The target is a DUF4174 domain-containing protein from Alphaproteobacteria.

Target sequence: MTRTLALVFSALFPLVAMAADGSAPADEDFVRPAGDSELSEYLWVNRPIVVFADTPADPRFRQQIDMLLEGEAAMRDRDVVVLTDTDPSARSPIRSQLRPRGFQMVFVDKDGVVKLRKPSPWSTREIGRSIDKTPLREREIRERREGG

Starting minibinder: QQLEGETPEEYKARITAQNEQALEQARQGEKTPELREYLFNGPVIFLTEEQLAEVDEYQRLYDEYERQQ

Backbone model:
């Protein structure tokens, strides 16, 4: 039974489930609210994809989250976590650090450097290609081959 | 990006120093696309709240500078 729809405040799928925020039912393993977290929590562990909008009703926000969920396996293979922030007035620490305007998808690499800022949704294919071109990902792939 | 063999602590120290260098250039009035890009999209996780405010002010001054070009 998918409580995600029943919890109604984290509509990772149909927002028709009336989710107001992601605090209770979010998939905290892959998609989760930015909340009070800080980017430093992810240093050398994960690649945050932070999805900003001025409201949860922004169609670009819903589209971007849907696209990320469609490619979840490929994103998890690259240590991606998806953080959401749709309430500028909350002034989350991550929003203060990244300083978005309106809708933005922001890719932060494991070294804490912003590698992309996009004002429109991007597919996991495009995001994955951007990750794979970084020196850090090239090193990871090389080390898998040598360490296997 | 992390240098070969660099520990996380060494990375943080190096980037903190780079950030302060960039902020000093900003305080001296440098207006280049490279400095703007570094301060806006660099490794922001090591900037203090005070330094983030300096970055915000620099972006405002840069935007004013560009309008006058």
């Amino acid at each position: 039974m998918t409580r995600t729809l029943a919890l109604v405040f984290s509509a990772l799928f149909p927002l028709v489930a009336m989710a107001a925020d992601g605090s209770a039912p979010a998939d905290e393993d892959f998609v989760r609210p930015a909340g009070d977290s800080e980017l430093s929590e992810y240093l050398w562990v994960n690649r945050p994809i932070v999805v900003f909008a001025d409201t949860p009703a922004d169609p670009r926000f819903r589209q971007q989250i849907d696209m990320l969920l469609e490619g979840e396996a490929a994103m998890r293979d690259r240590d991606v976590v998806v953080l959401t922030d749709t309430d500028p007035s909350a002034r989350s620490p991550i929003r203060s650090q990244l300083r978005p305007r309106g809708f933005q998808m922001v890719f932060v690499d494991k070294d804490g450097v912003v590698k992309l800022r996009k004002p429109s949704p991007w597919s996991t294919r495009e995001i994955g290609r951007s990750i794979d071109k970084t020196p850090l990902r090239e090193r990871e792939i090389r080390e898998r081959r040598e360490g296997g | 990006q992390q240098l070969e063999g660099e520990t996380p602590e060494e990375y943080k120290a190096r980037i903190t120093a780079q950030n302060e260098q960039a902020l000093e250039q900003a305080r001296q009035g440098e207006k280049t696309p490279e400095l703007r890009e570094y301060l806006f999209n660099g490794p922001v996780i090591f900037l203090t709240e005070e330094q983030l405010a300096e970055v915000d002010e620099y972006q405002r001054l840069y935007d004013e500078y560009e309008r006058q070009q």

Every structure and every effect described here comes from computer prediction, and none has been measured.

With the substitution p.Phe46Tyr, the binder is expected to hold about as well as before. Phe46, in a binder loop, rests against the target's Leu43. Tyrosine keeps the aromatic ring and adds a hydroxyl, but only grazes the target's Leu43, Trp44 and Asp111. The starting sequence remains the working design.

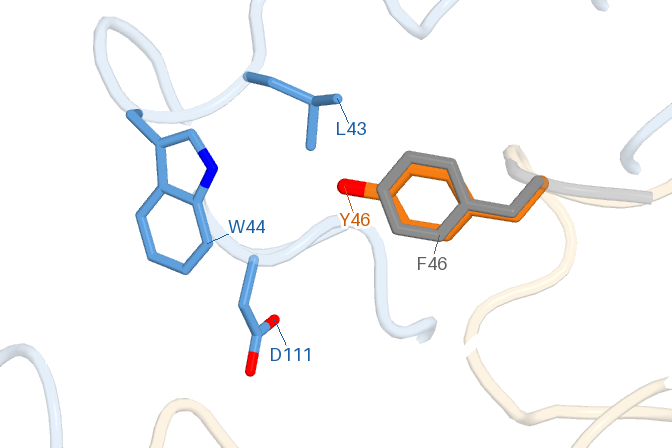
The p.Phe46Tyr site with target Leu43, Trp44 and Asp111, showing the old side chain in gray, the new one in orange and target residues in blue. Only one of the repeated predictions is pictured each time, with dashes for its possible hydrogen bonds; some don't hold up in repeat predictions, and the text doesn't count them.

The variant p.Glu4Leu leaves predicted binding essentially unchanged. Glu4, in a loop near the binder's N-terminus, just brushes the target's Arg139, and leucine finds no lasting partner. Opposite charges can attract, but this pair seems too loosely associated to matter. We keep the glutamate.

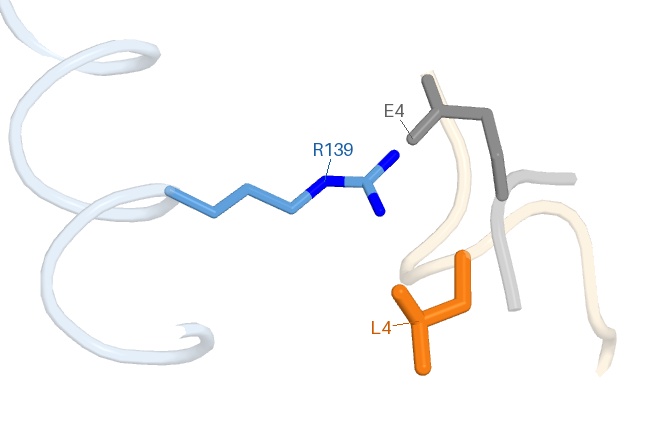
The p.Glu4Leu substitution with target Arg139.

Next comes p.Asn41Lys, which is expected to be a weaker binder. Asn41, in the binder's second helix, lies against target Val114, shares a backbone hydrogen bond with it, and also hydrogen-bonds to target Arg117. Lysine retains only a faint touch on Val114. The binder's Ile45 picks up target Ser40, but its Phe40 loses a backbone hydrogen bond to target Arg99. A long, positive side chain probably fits poorly beside an arginine, and Asn41 stays.

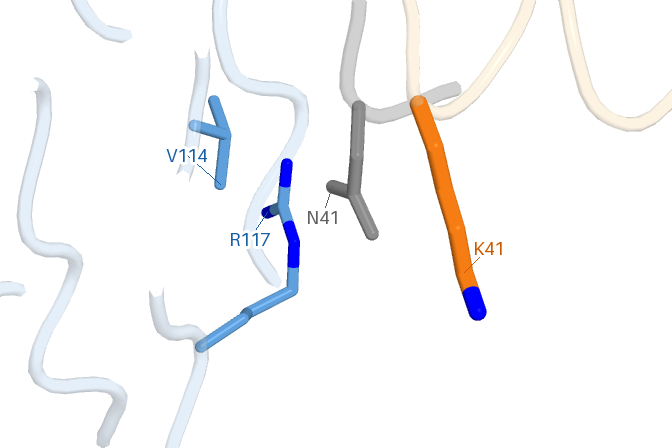
The p.Asn41Lys substitution with target Val114 and Arg117.

Trimming a loop side chain with p.Ile45Ala gives what is expected to be a stronger binder. Ile45 sits against the target's Leu39, Leu43 and Gly112. Alanine keeps Leu39 and Gly112, while the binder's Pro43 comes away from target Val113. So the prediction improves even as contacts are lost. One possible reading is that a small side chain lets the loop settle more comfortably against the target. This becomes the working design.

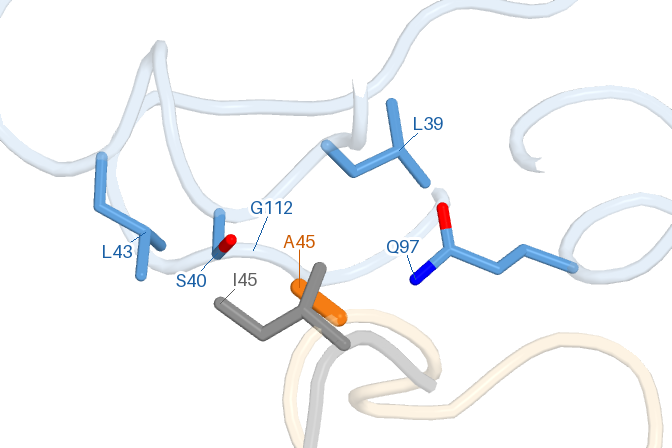
The p.Ile45Ala substitution with target Leu39, Ser40, Leu43, Gln97 and Gly112.

For p.Phe40Met, the expectation is a weaker binder. Phe40, in the binder's second helix, lies against both Arg99 and Arg117 of the target, and an aromatic face is a good partner for arginine's flat, charged end. Met40 makes backbone hydrogen bonds to both, but packs only against Arg99. Losing the packing on Arg117 may be the cost, and we stay with phenylalanine.

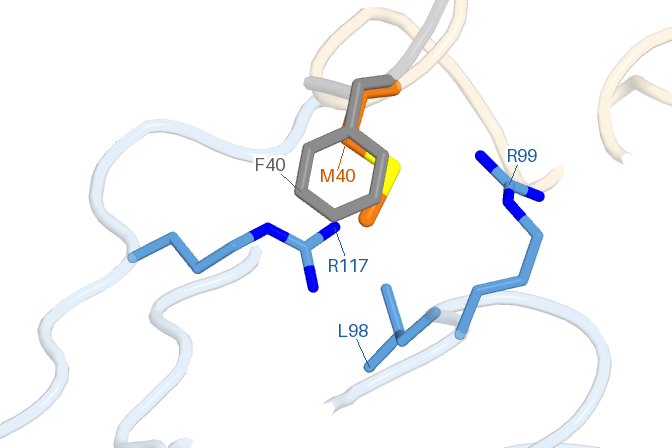
The p.Phe40Met substitution with target Leu98, Arg99 and Arg117.

Combining p.Gly42Ile with p.Leu52Gln is expected to make a much weaker binder. Gly42, in the binder's loop, skims the target's Gly112, Val113 and Val114, while Leu52, in the third helix, leans on target Gln97. The variant cannot be placed reliably on the target, so we have no new contacts to read. Either added bulk in the loop or the loss of a hydrophobic side chain could be responsible. Neither substitution is kept.

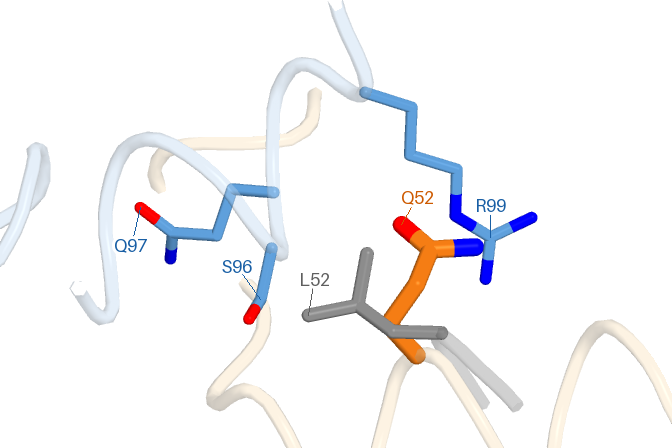
The p.Leu52Gln site with target Ser96, Gln97 and Arg99.

The p.Asp56Gln variant is expected to be a weaker binder. From the binder's third helix, Asp56 presses against target Arg99 and forms a salt bridge with it. Neutral glutamine cannot make that bridge, and it only brushes target Ser96 and Arg99. The negative charge appears to matter, so aspartate remains.

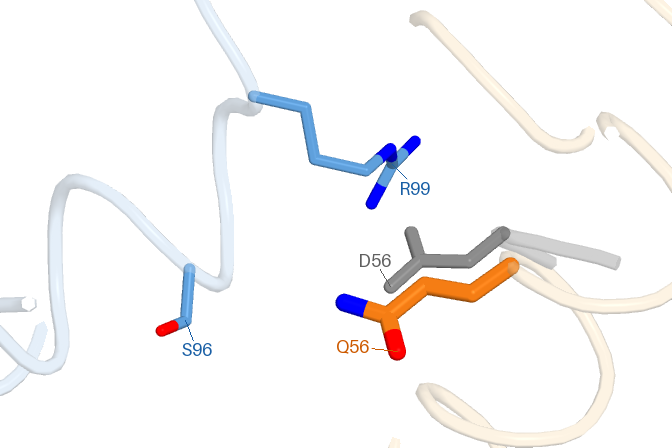
The p.Asp56Gln substitution with target Ser96 and Arg99.

A weaker binder is the prediction for p.Phe40Tyr. Where the binder's phenylalanine reaches both target arginines, tyrosine packs against Arg117 alone and makes a backbone hydrogen bond to it. The ring survives, but its added hydroxyl may favor a position away from Arg99. The working design is unchanged.

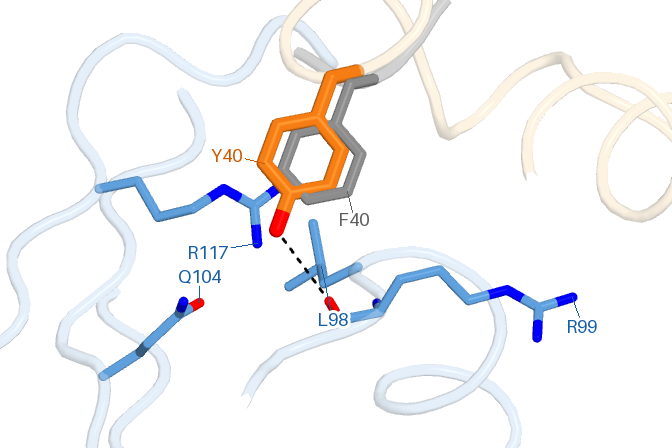
The p.Phe40Tyr substitution with target Leu98, Arg99, Gln104 and Arg117.

Adding one carbon with p.Val44Ile is expected to yield a weaker binder. In the working design, the binder's loop residue Val44 shares a backbone hydrogen bond with target Gly112. Isoleucine loses that bond and instead packs against the target's Leu39, Gln97, Leu98 and Val114. The extra packing apparently does not repay the lost backbone pairing, and we keep valine.

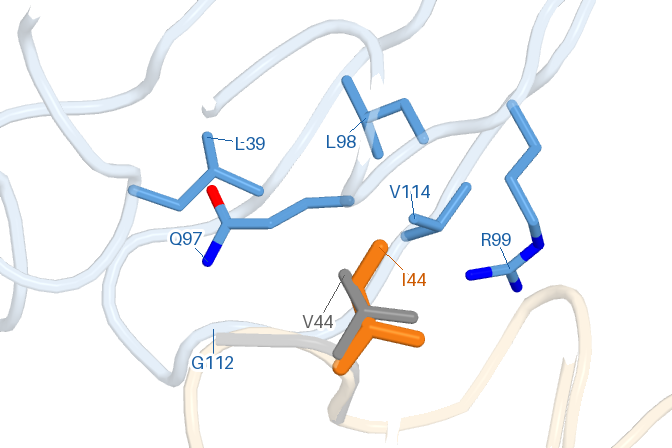
The p.Val44Ile substitution with target Leu39, Gln97, Leu98, Arg99, Gly112 and Val114.

Together, p.Gly42Ile and p.Pro43His are expected to produce a far weaker binder. Both original loop residues lightly touch the target's Gly112 and Val113, with Gly42 also near Val114. After the substitutions, no dependable binding arrangement emerges. Glycine permits unusual backbone angles and proline restricts them, so replacing both could reshape the loop, though we cannot separate their effects. Both are discarded.

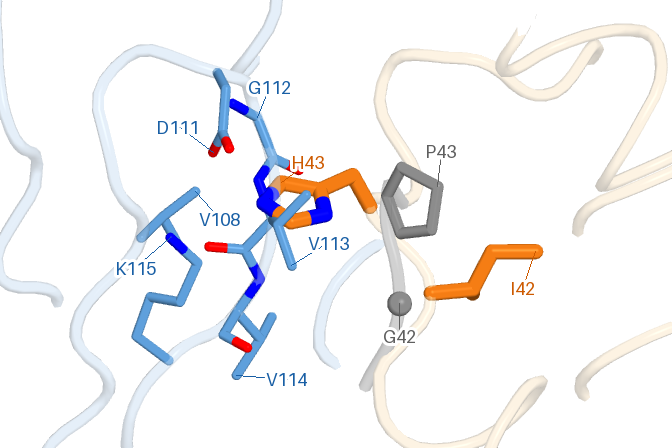
The p.Gly42Ile and p.Pro43His variant overlaid on the earlier pose, with target Val108 and Asp111 through Lys115.

We return to p.Phe46Tyr, now beside Ala45, and this time it is expected to be a stronger binder. Both the old and the new ring rest against target Leu43, so the contacts do not explain the gain. The only sequence difference from the earlier attempt is at binder position 45, which suggests that a substitution's value can depend on its neighbor. Tyr46 joins the working design.

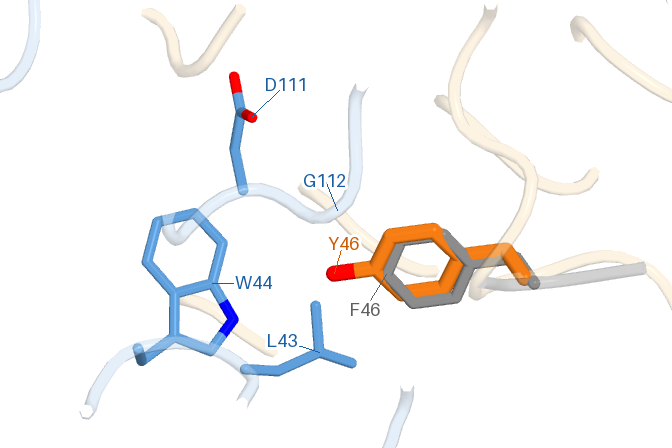
The p.Phe46Tyr substitution with target Leu43, Trp44, Asp111 and Gly112.

With p.Phe40Asp, we get what is expected to be a weaker binder. A negative charge might seem a natural match for the target's Arg99 and Arg117, but Asp40 forms no salt bridge. It makes just a backbone hydrogen bond to Arg117 and loses phenylalanine's packing against both. The site seems to reward covering the arginines more than offering them a charge, and aspartate is set aside.

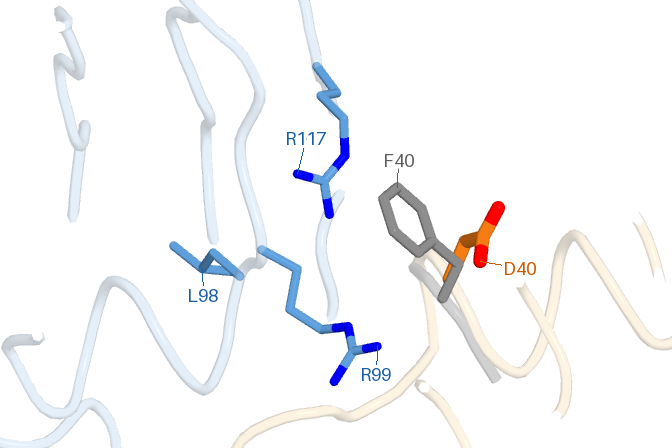
The p.Phe40Asp substitution with target Leu98, Arg99 and Arg117.

The variant p.Leu39Asp is expected to be a much weaker binder. The binder's own Leu39, in the second helix, has no persistent contact with the target, yet with aspartate there the complex cannot be modelled with confidence. Lost contacts cannot account for this. Perhaps leucine supports the binder's fold, which a charged residue that is poor at forming helices would disturb. Leucine stays.

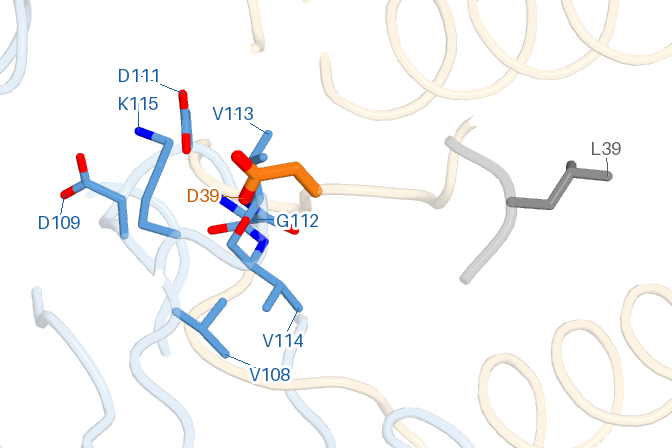
The p.Leu39Asp variant overlaid on the earlier pose, with target Val108, Asp109 and Asp111 through Lys115.

From p.Asn41Phe, a far weaker binder is expected. Phenylalanine keeps the backbone bond and packing with target Val114, but merely lies against target Arg117, where asparagine made a hydrogen bond. Elsewhere, binder Pro43 regains target Val113, and binder Tyr11 loses its hydrogen bond to the backbone of target Asp111. Lysine also gave up the Arg117 bond, so a compact polar side chain probably suits this position best. We retain Asn41.

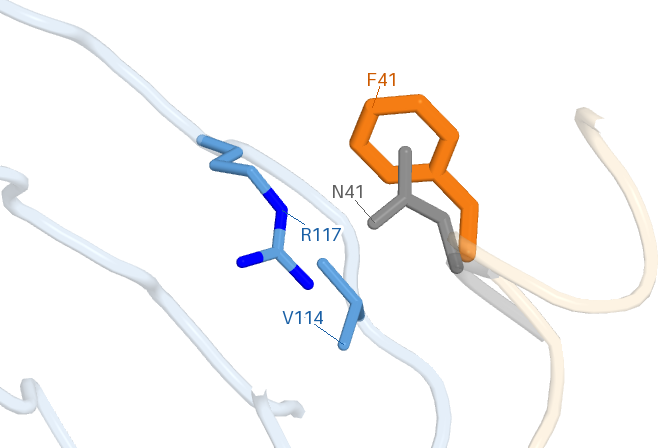
The p.Asn41Phe substitution with target Val114 and Arg117.

The pair p.Phe40Pro and p.Asp56Tyr is expected to be a much weaker binder. It removes both the ring that covers target Arg99 and Arg117 and the salt bridge to Arg99, and the variant has no trustworthy placement on the target. Proline may also distort the binder's second helix. Either substitution could do the damage, and neither goes forward.

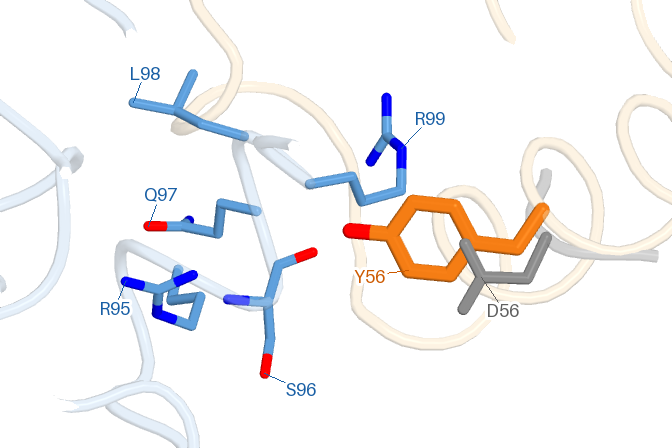
The p.Asp56Tyr site in the variant overlaid on the earlier pose, with target Arg95, Ser96, Gln97, Leu98 and Arg99.

When p.Phe40Met comes with p.Gln59Met, the result is expected to be a stronger binder. Met40 now packs against both target arginines, as phenylalanine did, and adds a backbone hydrogen bond to Arg117. In the binder's third helix, Gln59 had no stable contact, whereas Met59 lightly touches target Arg99, and Val55 now packs against that arginine too. A more complete nonpolar surround for Arg99 may be what helps. Met40 fared worse earlier, without either Met59 or Tyr46, so we cannot credit one substitution alone. Both enter the working design.

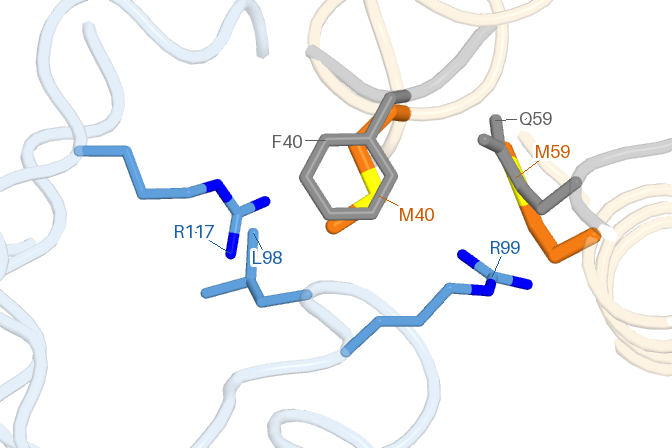
The p.Phe40Met and p.Gln59Met substitutions with target Leu98, Arg99 and Arg117.

Pairing p.Gly42Ile with p.Met59Lys is expected to give a far weaker binder. Gly42 in the working design shares a backbone hydrogen bond with target Val114, and Met59 grazes target Arg99. Neither replacement holds a contact, and the binder shifts position. Its Leu47 gains a backbone hydrogen bond to target Gln97, but its Gln2 loses target Trp44 and Arg139, and its Tyr11 loses the bond to target Asp111. Ile42 is common to three variants that fare this badly, which makes it the likely cause, though it is never tested alone. The pair is dropped.

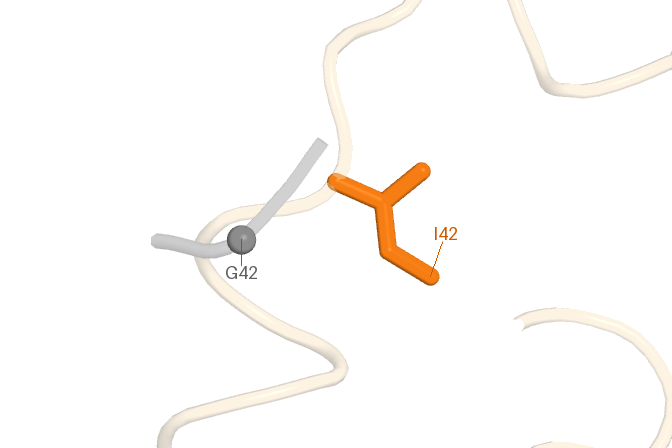
The p.Gly42Ile site with the old binder overlaid on the new pose, where no target residue is near enough to be drawn.

Reversing a charge with p.Glu49Lys is expected to make neither a stronger nor a weaker binder. Position 49 lies in the binder's third helix, and neither side chain engages the target consistently, which probably explains the indifference. The working design keeps glutamate.

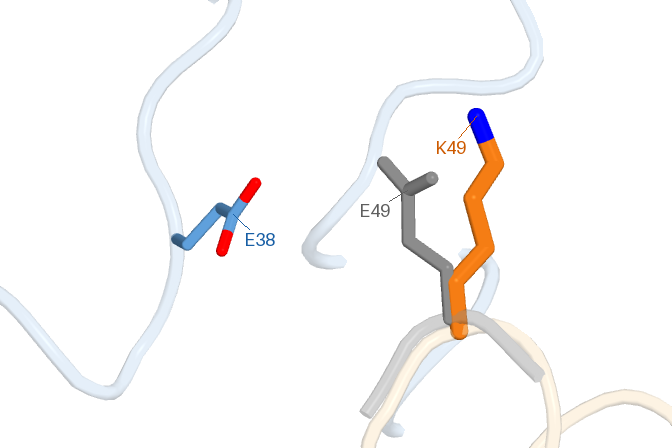
The p.Glu49Lys substitution with target Glu38.

The best design overall carries p.Phe40Met, p.Ile45Ala, p.Phe46Tyr and p.Gln59Met. Its interface is modelled with confidence, and it is expected to be a much stronger binder than the starting design.

Final sequence: QQLEGETPEEYKARITAQNEQALEQARQGEKTPELREYLMNGPVAYLTEEQLAEVDEYMRLYDEYERQQ

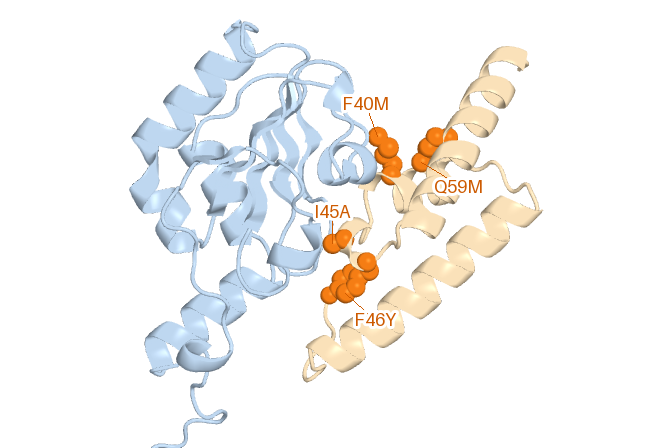
The final complex, with the target in pale blue, the binder in pale orange and the side chains that differ from the start as orange spheres.

So what does this target want? The predictions favor a binder whose backbone pairs with the target's Gly112 and Val114, here through Asn41, Gly42, Val44 and Ala45. They favor asparagine at binder position 41 to hydrogen-bond with target Arg117, and modest side chains in the loop: glycine at 42, valine at 44, and alanine at 45 against target Leu39 and Leu43. Beside that alanine, tyrosine is preferred at 46.

At the target's Arg99 and Arg117, the predictions favor a nonpolar residue at binder position 40 that covers both, either phenylalanine or, in the company of Met59, methionine. Asp56 supplies the negative charge for Arg99, with Val55 alongside and Leu52 on target Gln97. The binder's Gln2, Pro8 and Tyr11 rest on target Trp44, although none of them is varied here.

The predictions disfavor lysine or phenylalanine at binder position 41, extra bulk at 44, 45 and probably 42, tyrosine or aspartate at 40, and loss of the charge at 56. They also warn against aspartate at binder position 39, even though the leucine there makes no steady contact with the target.